User: What is the target, and where does the binder sit?

Reply: It is the curli assembly protein CsgC from Hyphomicrobiales. The binder, a nanobody, is modelled against a strand in the first third of the chain, another near the C-terminus, and nearby loops. Every structure here, and every gain, loss or tie, is a computational estimate rather than a measurement.

User: These are the sequences, numbered sequentially rather than by an antibody scheme.

Target: MRHAAALLVGLAAACGAGDAVAQDGGAVATPSIAIVPTEAGVQITASAVGLGVAEIEGSVEIDRTGGSGTVTTRQNRTLKLSAGQSQDIARTALSLAKGDRISIRVVLRQGGRVVGKAEVSSGEP

Starting binder: QVQLVESGGGVVQTGDSLMLSCTVSGHNFSTSSFGWFRQTPRKQREFVAAIFAFRDFAIYGNSVKGRFTVSRDNAKNMVYLRMNSLKPEDTAVYFCAVVRQRGYIVVFGLAEYYWGQGTQVTVSS

Backbone model:
Amino acid sequence: MRHAAALLVGLAAACGAGDAVAQDGGAVATPSIAIVPTEAGVQITASAVGLGVAEIEGSVEIDRTGGSGTVTTRQNRTLKLSAGQSQDIARTALSLAKGDRISIRVVLRQGGRVVGKAEVSSGEP
Amino acid sequence: QVQLVESGGGVVQTGDSLMLSCTVSGHNFSTSSFGWFRQTPRKQREFVAAIFAFRDFAIYGNSVKGRFTVSRDNAKNMVYLRMNSLKPEDTAVYFCAVVRQRGYIVVFGLAEYYWGQGTQVTVSS
């Protein structure tokens, strides 16, 4: 899984990338969320890609709800980034049964200010 | 060679519904996951929704959750995006996409995608 994510960062740098901070002004890093199917569910990798040299704090919250039970994970990590460098904030494997829902929220901060975020959630099956 | 062709765009009014279609050829459709993205002239492409090959799993960007539904028809090699309760801020060119390496979607960040040419949706106030 890491090999695919690392390859994609290296090959797709000019296209398809989200801005690090679409609403809040200047950006120093871009959040990235990769979701890979597994036999039992998904593997989720949240990462940050630097737009220049920066130290940022990455936060990831992942919730799964439904018949398989409730799982909430929170991961917080300080990352030192250079331009184009990707570093993982969290890697999470979750089982998913029919009807389960997930929500993924990634926030990047520098000096307490939000400099990037990505929020996605599942819909009904 | 993979081809994705979007259709169904047009000019509609605030509150209207619209369904976009994506015809996919030259790819193993039933084992692939597909995404919808949108772009305005001055902004990066924004993730809208993805439909995975497994377990009817769909994921949505926060701005469209509850209003948009992504679906697929494996018999027809079609991916759909039903858009309800349209707003002027939904005005964009909508693109259907598949990650070149099978089995995952990068919802934010960098990836190699096969892209369609896009279909324009314009929502009048």

With this binder as the baseline, what does F108N+G109D+A111Y in CDR3 do?

Reply: Predicted affinity is about the same. F108 hydrogen-bonds through its backbone to target S32 and I33 and rests against I33, A118 and V120. The pose shifts and none of the new residues holds a steady contact, so the contacts leave the tie unexplained.

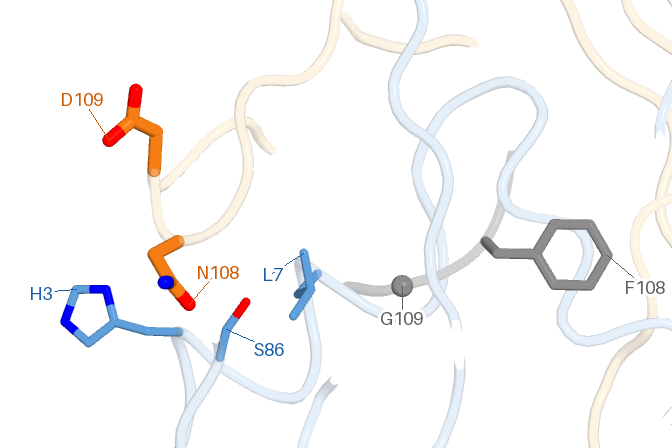
F108N+G109D near target H3, L7 and S86, with the old binder laid onto the new pose, old side chains gray, new ones orange and target residues blue. Each close-up shows one of several predicted models, with close polar atoms joined by dashes; the text counts only contacts that most of the models share.

User: And F57P+Y104L+V106Y?

Reply: This mutant is predicted to bind far more weakly, with no reliable pose. In the baseline, F57 in CDR2 lies against target L96, I102 and S122, and Y104 against V36. Proline may distort CDR2, though the substitutions cannot be separated.

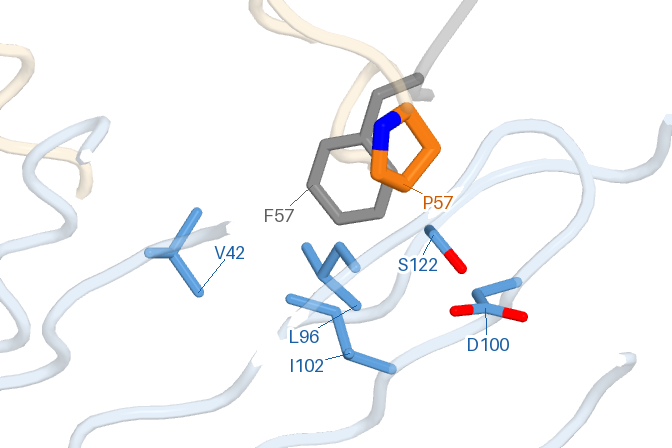
F57P with target V42, L96, I102 and S122.

User: What about F52Q+F57R in CDR2?

Reply: It is expected to be a far weaker binder, and its placement is uncertain. F52 covers target I35 and P37, so both substitutions put polar groups where rings meet largely nonpolar surface, a likely mismatch.

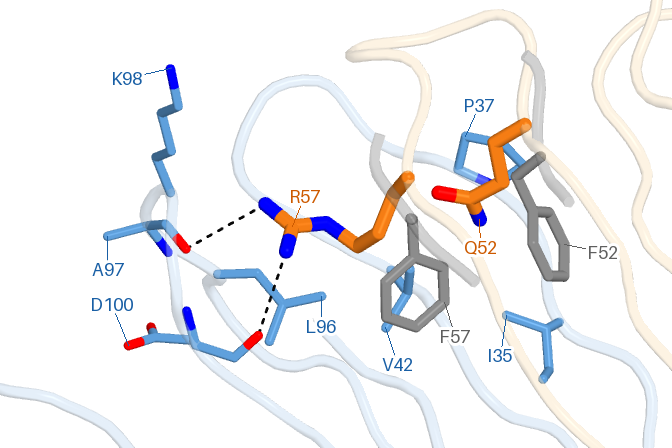
F52Q+F57R with target I35, P37, V42 and L96.

User: How does F52K+I105S fare?

Reply: Predicted affinity is far lower, without a trustworthy pose. Lysine brings charge to the target's I35 and P37 patch. I105 pairs its backbone with target I35, and serine may support that strand-like pairing less well.

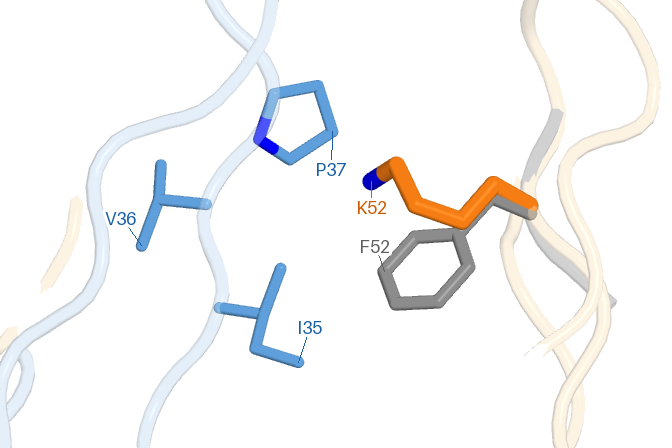
F52K laid onto the baseline pose, with target I35, V36 and P37.

User: And I59S+L110F?

Reply: It comes out far behind in the prediction, with no dependable pose. I59 in CDR2 touches target S122, and L110 in CDR3 touches V9. Serine may offer too little surface, or phenylalanine too much bulk.

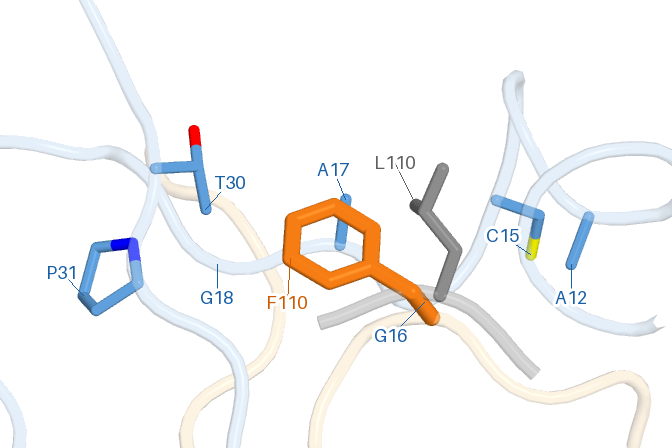
L110F laid onto the baseline pose, with target A12, C15, G16 and A17.

User: What does F54Y+I105N do?

Reply: It is predicted to bind worse. The pose moves, Y54 lacks F54's contact with target G41, and N105 loses the backbone bond to I35. Binder F108 also loses its bonds to target S32 and I33, suggesting that CDR3 loosens from the strand.

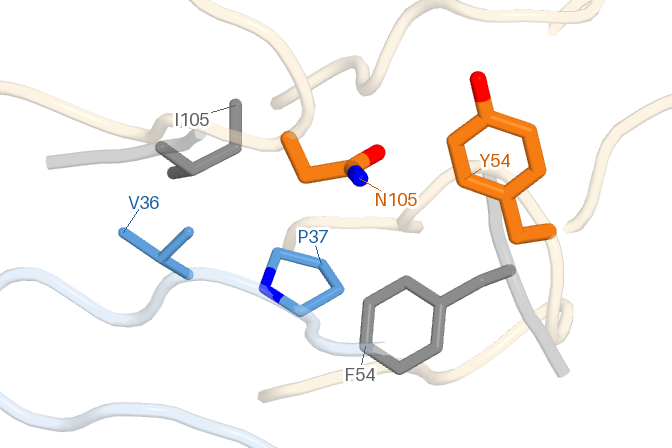
F54Y+I105N with target V36 and P37, the old binder laid onto the new pose.

User: And I105M+V106F?

Reply: Predicted affinity is essentially unchanged. Despite a shifted pose, M105 keeps the backbone bond to target I35, and F106 rests on I33, which valine only grazes. A different hydrophobic residue seems acceptable at 105.

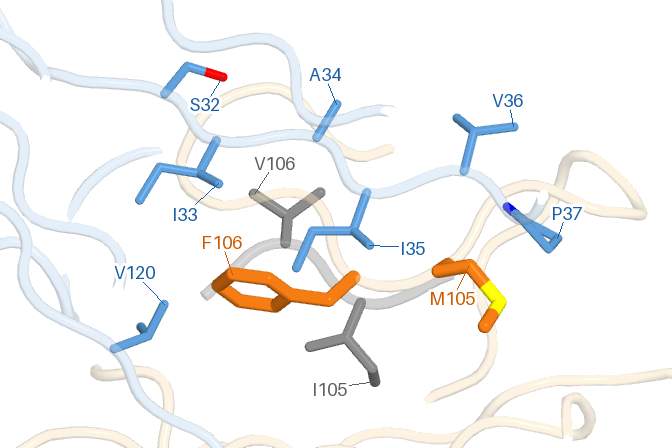
I105M+V106F with target I33, A34, I35 and V36.

User: What about V107T+E112Y?

Reply: This mutant is predicted to bind more tightly and becomes the baseline. Threonine keeps valine's branched shape and backbone pairing with target I33, while its hydroxyl also bonds to that residue's backbone. Position 112 has no steady contact either way, so T107 is the likelier cause, though it is not isolated. As the pose shifts, binder V106 settles on target A34, and F108 gives up its backbone bonds and reaches T30.

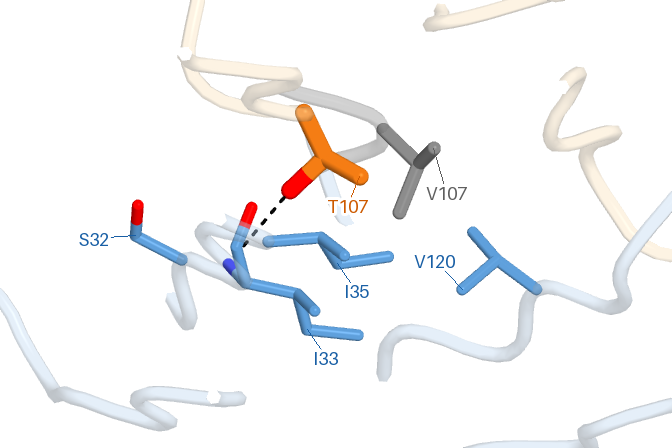
V107T with target S32, I33, I35 and V120.

User: From there, Y104V+F108H?

Reply: Predicted affinity is higher, and both substitutions are carried forward. V104 still touches target V36 with a smaller side chain. H108 retains the phenylalanine's contacts with target S32 and V49 and adds a hydrogen bond to T30. A polar ring plausibly suits these hydroxyl-bearing neighbours.

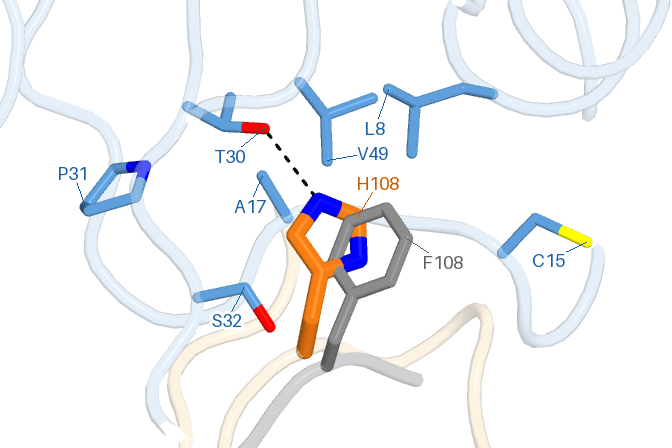
F108H with target T30, P31, S32 and V49.

User: And F52Y+I59W?

Reply: It comes out level in the prediction, so the baseline stays. Y52 still covers target I35 and P37 and bonds to the I35 backbone. W59 spreads further than isoleucine, reaching target I102, I104 and S121. Binder R55 loses its bond to target G41, perhaps offsetting those additions.

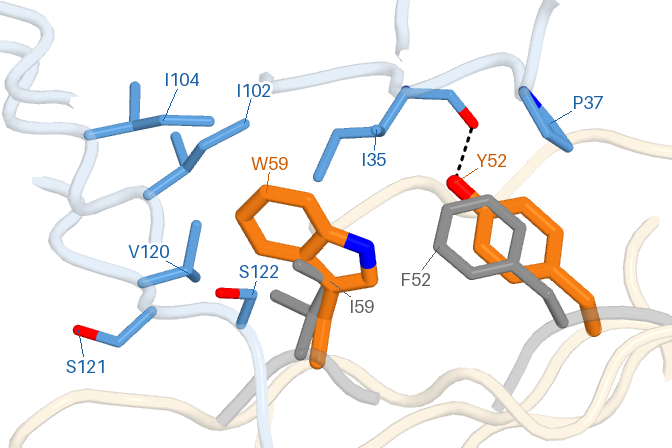
F52Y+I59W with target I35, P37, I102, V120 and S122.

User: What does R55L+T107F do?

Reply: It is predicted to bind far worse. Leucine loses R55's contact with target P37 and its bond to the G41 backbone. F107 merely brushes target I33, without threonine's hydrogen bonds, and the pose shifts. The ring may be too large for close strand pairing.

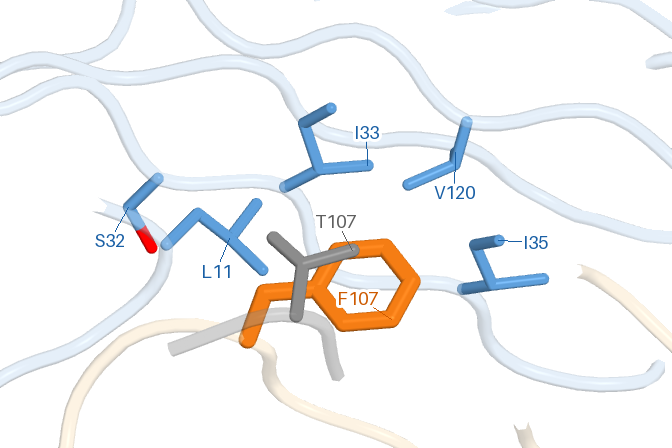
T107F with target S32, I33, I35 and V120.

User: And R55Q+I59V?

Reply: This one is expected to be a weaker binder. Q55 makes no lasting contact, while V59 keeps target I35 and V120 but loses S122. Both side chains are shorter, so lost reach is a plausible cause.

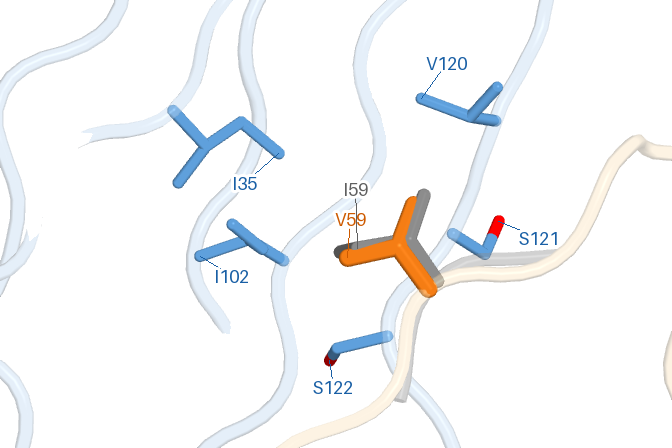
I59V with target I35, V120 and S122.

User: How about A58V+I105D+V106I?

Reply: Predicted affinity is much lower. V58 preserves alanine's contacts with target G123 and P125. However, the backbone pairing with target I35 passes from binder position 105 to 106, and binder F47 and F52 come off target V120 and I35, respectively. Aspartate, a poor strand former, may push CDR3 out of register.

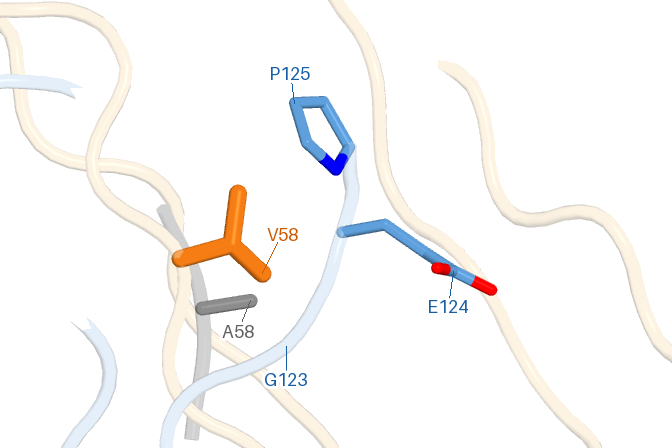
A58V with target G123, E124 and P125.

User: And F57L+G109P+Y113A?

Reply: It comes out ahead in the prediction and becomes the baseline. P109 rests on target A17, whereas glycine only skims C15 and G16, and proline may also stiffen CDR3. L57 touches target L96 and S122 more lightly than phenylalanine, so a ring there appears dispensable. Position 113 has no steady contact before or after, and no single substitution can take the credit.

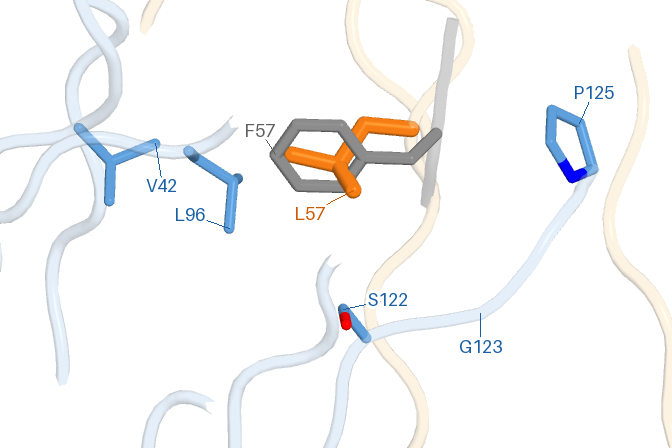
F57L with target V42, L96, S122, G123 and P125.

User: What about R100A+G103N in CDR3?

Reply: It is predicted to bind about as well as the baseline. Position 100 holds no steady contact, and 103 only grazes target I35, V36 and P37 with either residue, consistent with both being peripheral.

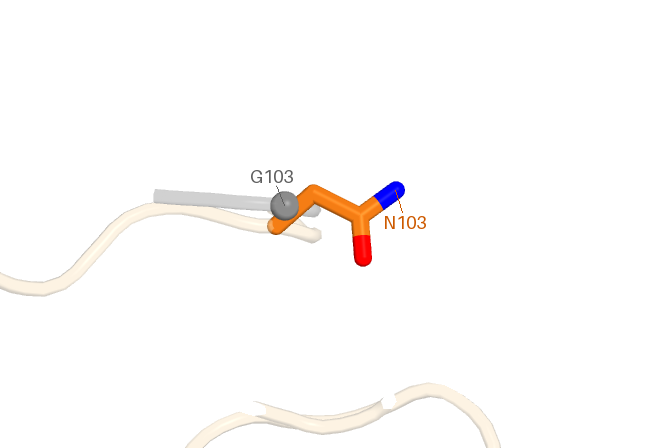
G103N, with no target residue close enough to be drawn.

User: And F52W+G103Y+I105F?

Reply: Predicted affinity is roughly unchanged. W52 extends to target V42, Y103 meets P37, and F105 lies against I35 while keeping its backbone bond. Meanwhile, binder I59 loses target I35 and S122, so the larger rings may simply trade some contacts for others.

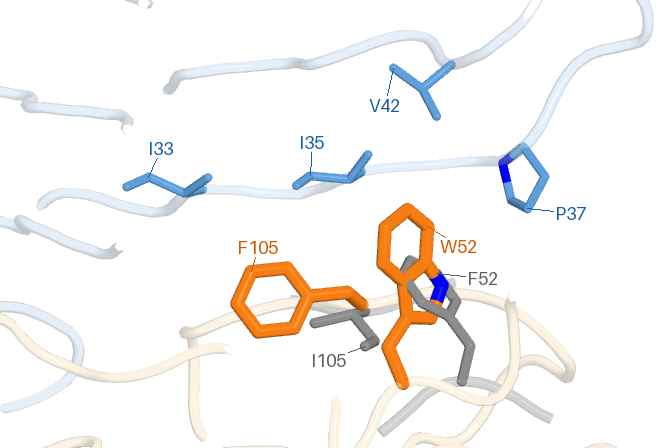
F52W+I105F with target I33, I35, P37 and V42.

User: What does P109T+L110I do?

Reply: It is expected to be a comparable binder, and the baseline stays. The pose shifts, T109 lacks proline's contact with target A17, and I110 leaves L11 and A12 to graze V49. The tie suggests these loop contacts contribute little, which cautions against crediting P109 for the earlier gain.

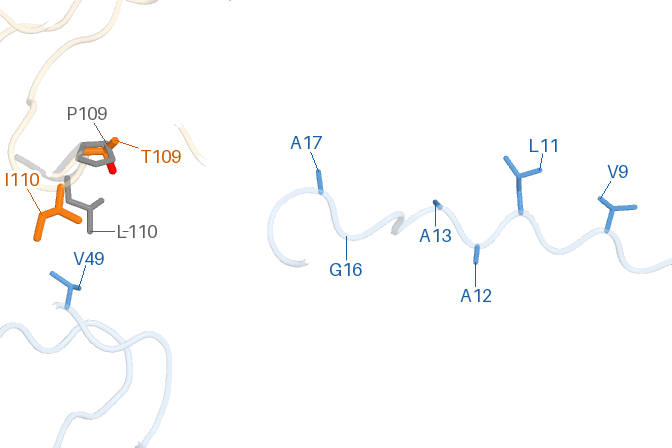
P109T+L110I with target L11, A12, A17 and V49.

User: Which design is best overall?

Reply: The one carrying F57L+Y104V+V107T+F108H+G109P+E112Y+Y113A. It is predicted to bind far more tightly than the starting nanobody, with a confidently modelled interface.

Its sequence is: QVQLVESGGGVVQTGDSLMLSCTVSGHNFSTSSFGWFRQTPRKQREFVAAIFAFRDLAIYGNSVKGRFTVSRDNAKNMVYLRMNSLKPEDTAVYFCAVVRQRGVIVTHPLAYAYWGQGTQVTVSS

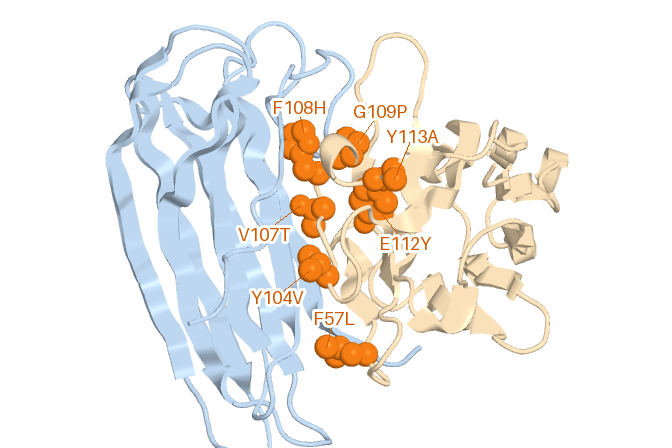
The whole final complex, with the target pale blue, the binder pale orange and side chains that differ from the start as orange spheres.

User: So what does this target want from a binder?

Reply: The predictions favor backbone pairing along both target strands. Binder positions 105 and 107 pair with target I35 and I33, while binder A58, Y60 and N62 pair with target G123, S121 and E119.

Side-chain preferences are inferences, since every mutant combines substitutions. On the binder, the predictions favor an aromatic at 52 over target I35 and P37, arginine at 55 reaching the target's G41 backbone, and a hydrophobic residue at least as large as isoleucine at 59. They also favor leucine or phenylalanine at 57, a hydrophobic residue at 105, threonine at 107, and histidine at 108 beside target T30.

They disfavor glutamine or lysine at binder position 52, proline or arginine at 57, shorter side chains at 55 or 59, small polar or acidic residues at 105, and phenylalanine at 107 or possibly 110. Enlarging side chains that already fit brings no clear predicted gain.